# Fitting a nanobody to a helix and its neighbouring strands

How does a protein grip a surface that is partly greasy and partly charged? The site considered here has a helix bearing flexible methionines, small residues and a few polar groups, alongside strands that carry glutamates. A binder has to cover the nonpolar atoms without leaving polar ones stripped of water and short of partners.

The target is a DNA-binding NarL/FixJ family response regulator from Nonomuraea, possibly just one domain of it, and the binder is a nanobody. All structures and binding effects described here come from prediction, not measurement.

Target sequence: MTAIRVLIADDQADVRGAIMMILNGTDDIEVVGEAGDGEQAVTMARELRPDVVLMDVRMPRLDGVSAAGRLTGVCAVLILTTFATDEDASRARRAGVAGFLLKDTEATALVEAVRAAARGSG

Starting nanobody: QVQLVESGGGLVQPGGSLRLSCVASGFTDDVYQYNWFRQAPGKEREFVAGVDAETGLTYYADSVKGRFTVSRDDAKNTVYLQMNSLKPEDTGVYYCKRVDRPNYRSLWGQGTQVTVSS

A model of the two together, with the target as the first chain:
Amino acid sequence: MTAIRVLIADDQADVRGAIMMILNGTDDIEVVGEAGDGEQAVTMARELRPDVVLMDVRMPRLDGVSAAGRLTGVCAVLILTTFATDEDASRARRAGVAGFLLKDTEATALVEAVRAAARGSG
Amino acid sequence: QVQLVESGGGLVQPGGSLRLSCVASGFTDDVYQYNWFRQAPGKEREFVAGVDAETGLTYYADSVKGRFTVSRDDAKNTVYLQMNSLKPEDTGVYYCKRVDRPNYRSLWGQGTQVTVSS
Repeated sequence: MTAIRVLIADDQADVRGAIMMILNGTDDIEVVGEAGDGEQAVTMARELRPDVVLMDVRMPRLDGVSAAGRLTGVCAVLILTTFATDEDASRARRAGVAGFLLKDTEATALVEAVRAAARGSG
Repeated sequence: QVQLVESGGGLVQPGGSLRLSCVASGFTDDVYQYNWFRQAPGKEREFVAGVDAETGLTYYADSVKGRFTVSRDDAKNTVYLQMNSLKPEDTGVYYCKRVDRPNYRSLWGQGTQVTVSS
């Protein structure tokens, strides 16, 4: 069985570490890299070809919704946000993201969202 | 050869305390994270607590916040889980997991049984 490959893109190291801890508690999800800004996220996603990118909205150099738009057809993108606004949701929907997660989402919901996004990318 | 060995489990009454240890040996790469997980009978394995070796930040599942504390002794290559105010719902096999860098490779221990029962 092939593990779901995930890239974490968030400019805050403590957020990336928290997500890493949750995903590493599974037997079917593997984190393959971390990105600290949107440009790095796009570059690394094209290089690593993860199944899913967990993408923060606010990052330096390139915001996460713009980065998601550049990854159309490359991999599934799940947006992470502190609050979901109608404007953010509309922009992300037009970019074709697989979904949205609140950063305070329970670990089980995060894991299931990643699994669902990986299935939808195929 | 690399190993993680958990110890410190046992039978304890509700309200009691246990201290779990996880000793790492044989690793040549730098540690990124240590995590504690547990698996109750008939349930999936779940995250309990963890520590980021780089930042020192600790993380806890909601069900254990305020009762459990994770800590490290780097000189002994050991991570601990102090479990206070134990409840029957805390019963299960507790596993230690270590993730190294730069390749994000991970290893699980074999587990130690914790039973909270009258």

Residues are numbered sequentially along each chain, not by an antibody scheme. Each step makes one or more swaps in the template, meaning the best design so far, and compares the variant with it.

At the start, the binder's Q33, F47 and Y59 rest against the target's helix at M21, while its F37 and K97 meet the helix near N24. The binder's Y32 and Y104 both touch the target's M20 and hydrogen-bond to its E34.

## Step 1: G50N

Consider G50N, in CDR2. Relative to the template, the predicted affinity is lowered. The binder's G50 only grazes the target's M21, and with asparagine there the complex has no reliable placement, so new contacts cannot be read. A polar amide may be too bulky or too costly to bury beside the methionine. The template keeps glycine.

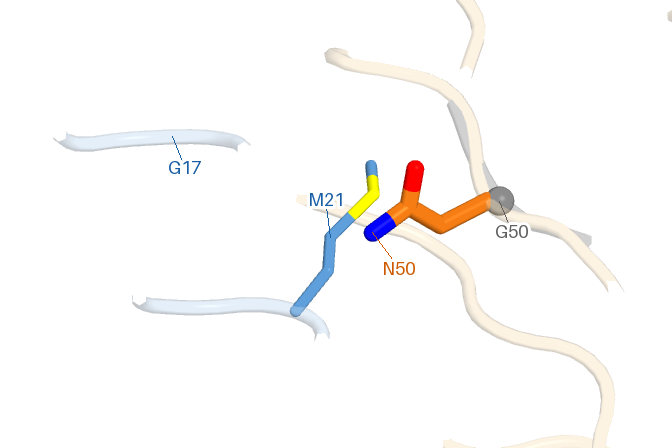
G50N, laid onto the earlier design's pose near the target's G17 and M21, with the old side chain gray, the new one orange and target residues blue. These views use one predicted model apiece and draw its polar contacts as dashes; some don't hold up in repeat predictions, and the text doesn't count them.

## Step 2: K97T

Given K97T, in CDR3, the variant is expected to roughly equal the template in binding. The binder's K97 lies against the target's N24 and hydrogen-bonds to its backbone. The shorter threonine makes no lasting contact, and the binder's Y32 also stops packing against the target's E34. These contacts apparently contribute little on balance. With nothing gained, K97 stays.

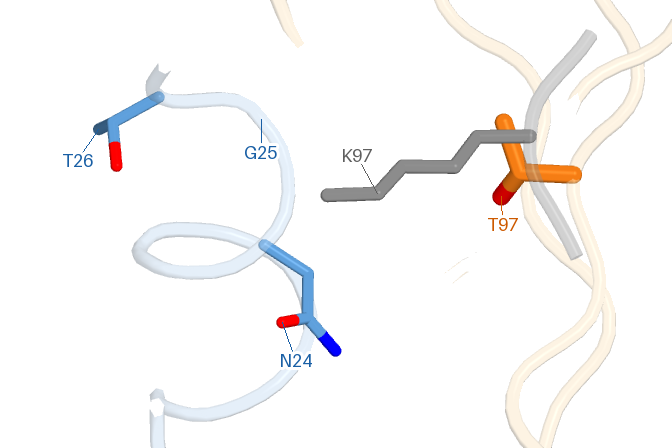
K97T beside the target's N24, G25 and T26.

## Step 3: Y32R, D52Y and Y104T

The variant with Y32R, D52Y and Y104T is predicted to bind worse. In the template, the binder's Y32 and Y104 each combine packing on the target's M20 with a hydrogen bond to E34, while its D52 just brushes the target's G17 and M21. The variant has no dependable pose. Removing both rings could be costly, as could crowding the helix with a new one, but the effects cannot be separated. None of the swaps is kept.

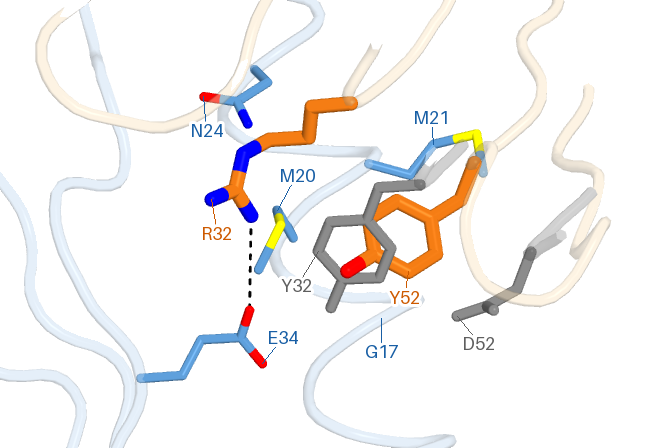
Y32R and D52Y, with the target's G17, M20, M21, N24 and E34.

## Step 4: Y32F

With Y32F in place, the binder is computed to underperform the template. This CDR1 swap keeps the ring and removes the hydroxyl that can hydrogen-bond to the target's E34, and the binding geometry becomes uncertain. One inference is that a large ring beside a carboxylate is a poor fit unless it brings a polar partner along. That is a narrower claim than saying the position needs tyrosine. The template is unchanged.

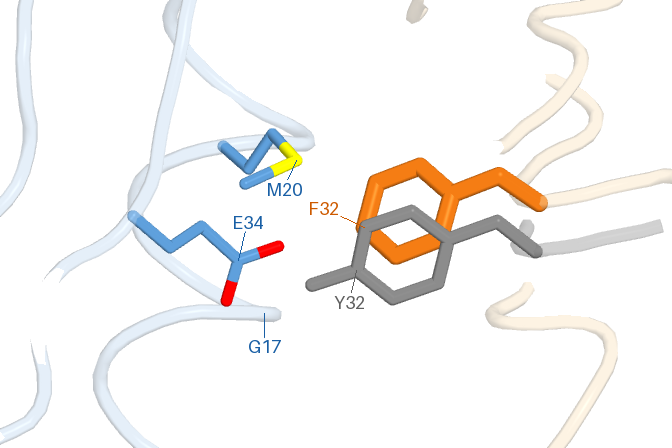
Y32F near the target's G17, M20 and E34.

## Step 5: Q33D, G50S and Y104W

Predicted binding, given Q33D, G50S and Y104W, drops. The binder's Q33 normally hydrogen-bonds to the backbone of the target's G17 and lies across M20 and M21. Aspartate is shorter, charged and ordinarily unable to donate a hydrogen bond. Serine adds a polar group near the target's M21, and tryptophan replaces the tyrosine that bonds to its E34. Any of these could matter, and no trustworthy pose emerges to distinguish them. All are dropped.

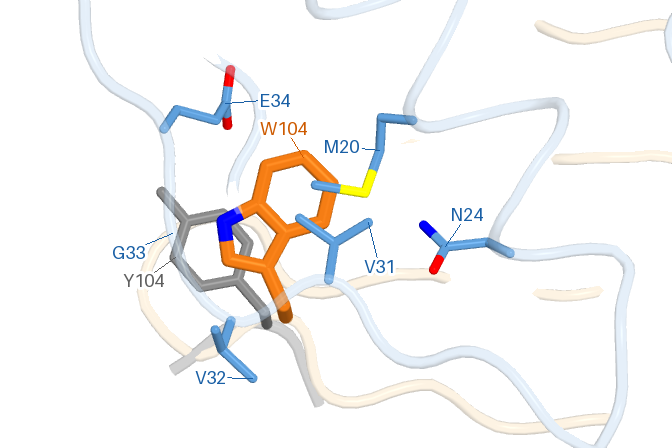
Y104W, laid onto the earlier design's pose, with the target's M20, N24 and V31 to E34.

## Step 6: Q33R, L57R and Y59F

Consider Q33R, L57R and Y59F together. The modelled affinity falls below the template's, again without a well-defined complex. In the template, the binder's L57 touches the target's D14, and its Y59 bonds to the D14 backbone while packing on A18 and M21. Arginine near an aspartate looks attractive on paper, but this variant also loses the tyrosine hydroxyl and puts a large charged group where Q33 meets the methionines. The cause remains open, and the starting design is still the template.

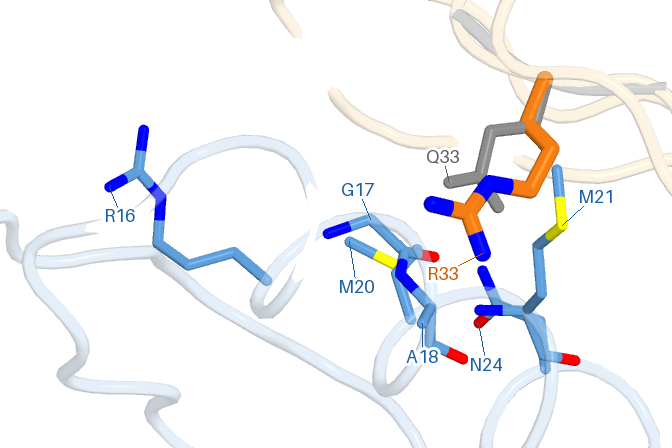
Q33R, laid onto the earlier design's pose, with the target's helix residues including G17, M20 and M21.

## Step 7: N35H

Given N35H, in CDR1, the variant is expected to surpass the template in binding. The binder's N35 hardly reaches the target's M21, whereas histidine packs against both M21 and N24. Imidazole offers a flat face for the methionine and polar edges compatible with the asparagine, so it plausibly fills space that the smaller amide leaves open. H35 joins the template.

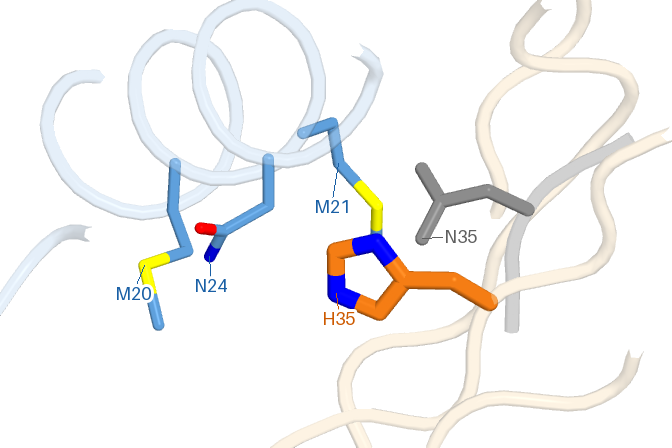
N35H against the target's M20, M21 and N24.

## Step 8: S106R

The S106R variant binds better, according to the prediction. The binder's S106, in CDR3, has no persistent contact with the target. Arginine reaches far enough to hydrogen-bond to the target's N24 and lie against E30, linking helix and strand. Elsewhere, the binder's T55 gains contact with the target's D14, and its F37 loses contact with N24. A long, positive hydrogen-bond donor seems well suited to this acidic edge, and R106 is carried forward.

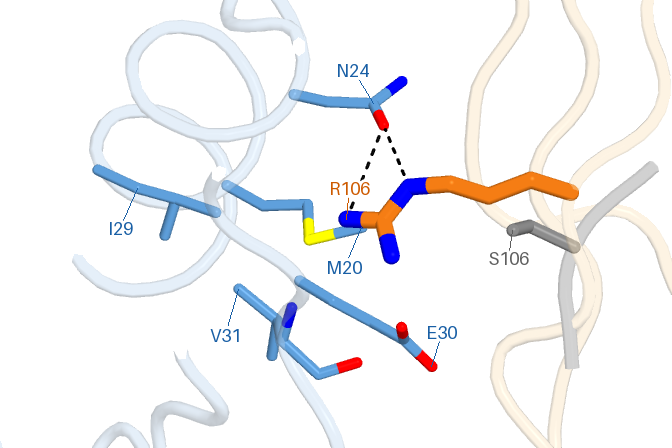
S106R among the target's M20, N24, I29, E30 and V31.

## Step 9: D100S

With D100S in place, the binder is predicted to underperform the template by a wide margin. The binder's D100 makes no stable contact with the target, yet the serine variant cannot be placed with confidence. Direct contacts do not explain this. The aspartate may help hold CDR3 in shape, though that is conjecture. D100 stays.

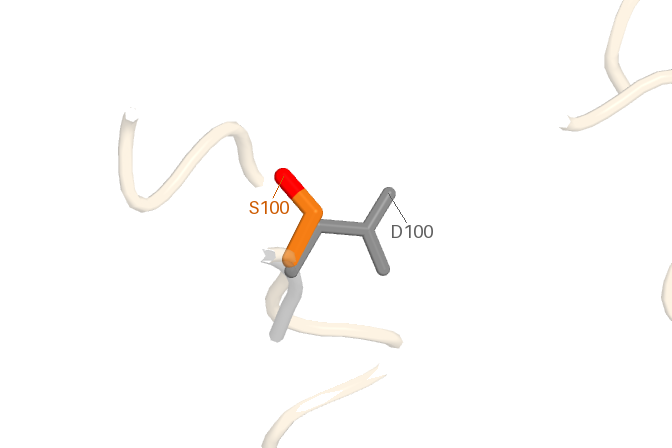
D100S, with no target residue close enough to be drawn.

## Step 10: E54L

Computed binding, given E54L, drops sharply. The binder's E54, in CDR2, only skims the target's A13, and leucine finds no regular partner. So small a change in contacts does not account for so large an effect. As a lone swap in this template, E54L is rejected.

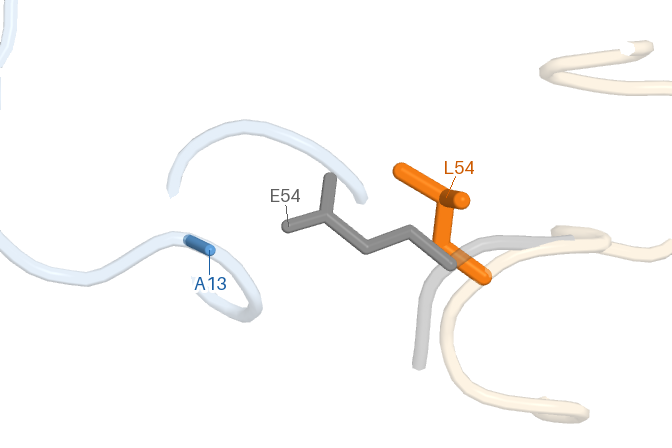
E54L near the target's A13.

## Step 11: R106N

Consider R106N. Relative to the template, the predicted affinity is lowered. Asparagine still touches the target's E30 but lacks the arginine's hydrogen bond to N24. The binder's T55 and Y59 also lose their packing on the target's D14 and A18, respectively. Taken with the earlier serine, this suggests that polarity alone is insufficient here, and that reach, positive charge or both matter. R106 is retained.

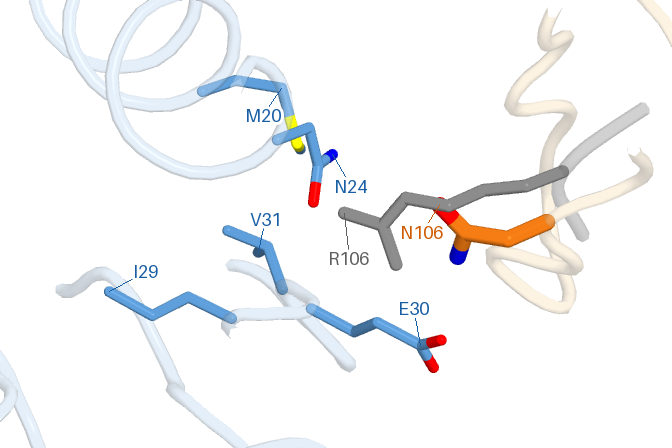
R106N with the target's M20, N24, I29, E30 and V31.

## Step 12: Y59K

Given Y59K, the variant is expected to fall short of the template. The binder's Y59 covers the target's A18 and M21, while lysine lies along M21 and I22. The binder's L57 picks up A18, but its F47 loses M21 and its T55 loses D14. A flexible chain with a charged tip is probably a poorer cover for this nonpolar patch than a broad ring. The template keeps Y59.

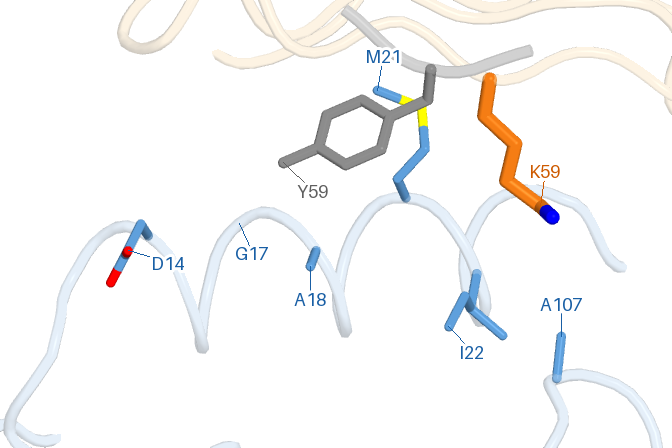
Y59K beside target residues including A18, M21 and I22.

## Step 13: Y32S, G50A and E54L

The variant with Y32S, G50A and E54L is predicted to bind far better. Serine gives up the contacts that the binder's Y32 makes with the target's M20 and E34, and L54 has no steady partner. A50, however, packs on the target's M21, which glycine only grazes. The binder's H35 gains a hydrogen bond to the M21 backbone, its L57 meets D14, and its Y59 shifts from A18 to I22. Meanwhile its F47 leaves M21 and its T55 leaves D14.

The pattern suggests that the binder settles differently on the helix, perhaps helped by a smaller residue at 32 and a well-fitting methyl at 50. No single swap can take the credit. Notice that E54L is strongly unfavourable alone yet belongs to this combination, and that the hydrogen bond from Y32 proves dispensable once the ring goes too. All three swaps enter the template.

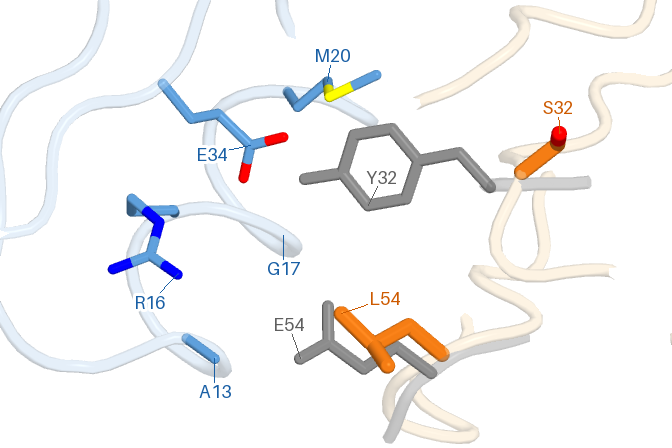
Y32S and E54L, with the target's A13, R16, G17, M20 and E34.

## Step 14: H35N, A50G and A53I

With H35N, A50G and A53I in place, the binder is modelled as underperforming the template. N35 loses the histidine's backbone hydrogen bond and only brushes the target's M21 and N24. G50 likewise falls back to marginal contact with M21, and position 53 stays off the target with either side chain. The binder's L57 gains the target's A18. Looser packing around M21 is a reasonable explanation, consistent with step 7, although the swaps are not isolated. None is adopted.

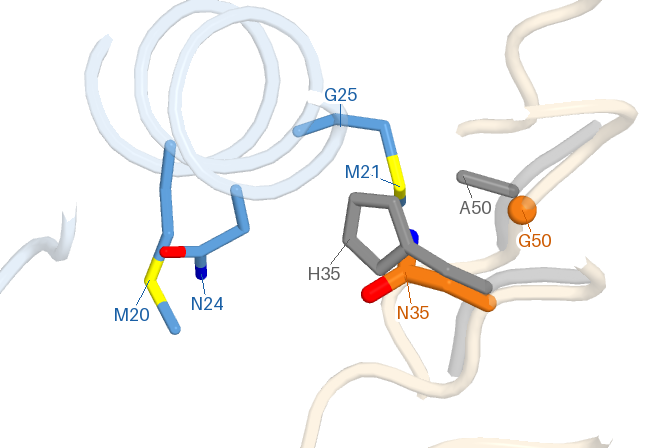
H35N and A50G near the target's M20, M21, N24 and G25.

## Step 15: R101N

Predicted binding, given R101N, drops steeply. In the current template, the binder's R101 in CDR3 forms a salt bridge with the target's E34, which the short, neutral asparagine scarcely reaches. The binder's H35 and A50 also stop packing on M21. Its L57 gains A18 and M21, and its E44 moves away from the like-charged target residue D27, but these changes do not compensate. The salt bridge may both attract the target and hold the binder in register on the helix. R101 stays.

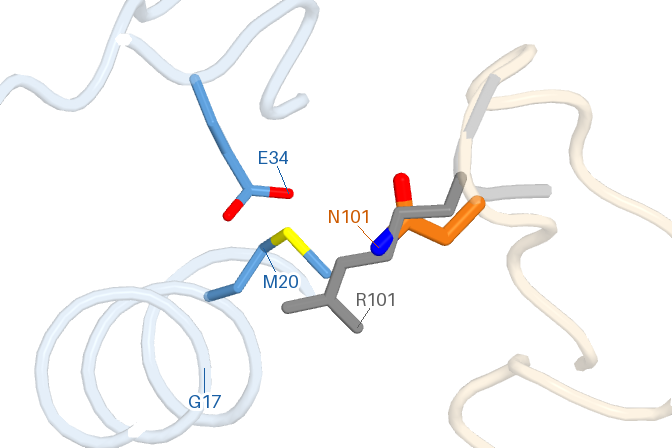
R101N with the target's G17, M20 and E34.

## Step 16: H35N, L54E and P102Y

Consider H35N, L54E and P102Y together. The computed affinity is lower than the template's. Again N35 makes only glancing contacts in place of histidine's packing and hydrogen bond, while positions 54 and 102 have no steady target contact before or after. The binder's A50 loses the target's M21, and its T55 loses A13.

There are apparent gains: the binder's R45 forms a salt bridge with the target's D27, its E44 no longer crowds that charge, and its L57 reaches A18 and M21. These peripheral benefits may be outweighed by the poorer fit at 35 and 50, though the other swaps could contribute. The template stands.

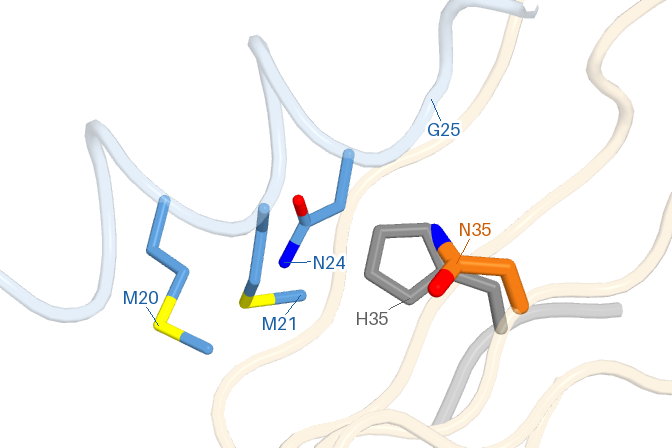
H35N beside the target's M20, M21, N24 and G25.

## The resulting design

The best design overall is the one from step 13, which carries Y32S, N35H, G50A, E54L and S106R. It is predicted to bind far better than the starting nanobody, and its interface is modelled with confidence.

Final nanobody: QVQLVESGGGLVQPGGSLRLSCVASGFTDDVSQYHWFRQAPGKEREFVAAVDALTGLTYYADSVKGRFTVSRDDAKNTVYLQMNSLKPEDTGVYYCKRVDRPNYRRLWGQGTQVTVSS

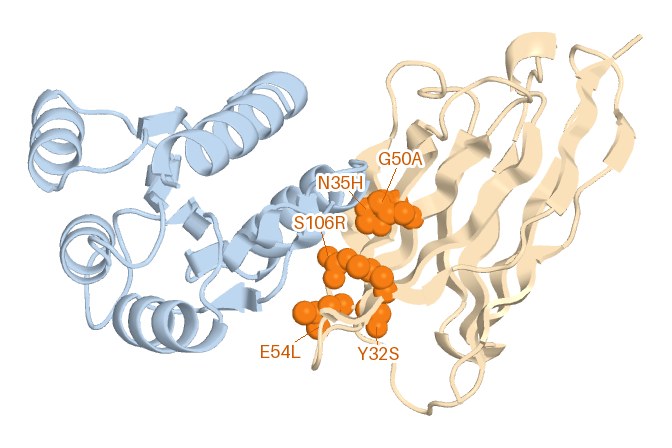
The whole final complex, with the target pale blue, the binder pale orange and the side chains that differ from the start as orange spheres.

## What this target wants from a binder

The predictions favour a close fit around the target's M20 and M21, with hydrogen bonds to the helix backbone. The binder's Q33 and H35 supply both packing and polar groups. Its A50 adds a small nonpolar contact with M21, its Y59 covers M21 and I22 with a ring, and its V99 touches M20.

Along the acidic strands, the predictions favour long, positive side chains. The binder's R101 pairs with the target's E34, and its R106 pairs with E30 while bonding to N24 and the V31 backbone. The binder's Y104 spans M20 and V32 to E34 and hydrogen-bonds to that glutamate, although it is never tested alone.

The swaps to avoid, on these predictions, are shortening either arginine to asparagine, returning H35 to asparagine, placing asparagine at 50 or lysine at 59, and replacing D100 with serine despite its lack of contacts. K97 appears more forgiving. Positions 32 and 54 depend on context: phenylalanine at 32 and leucine at 54 are each disfavoured alone, while S32 and L54 are favoured as a set with A50.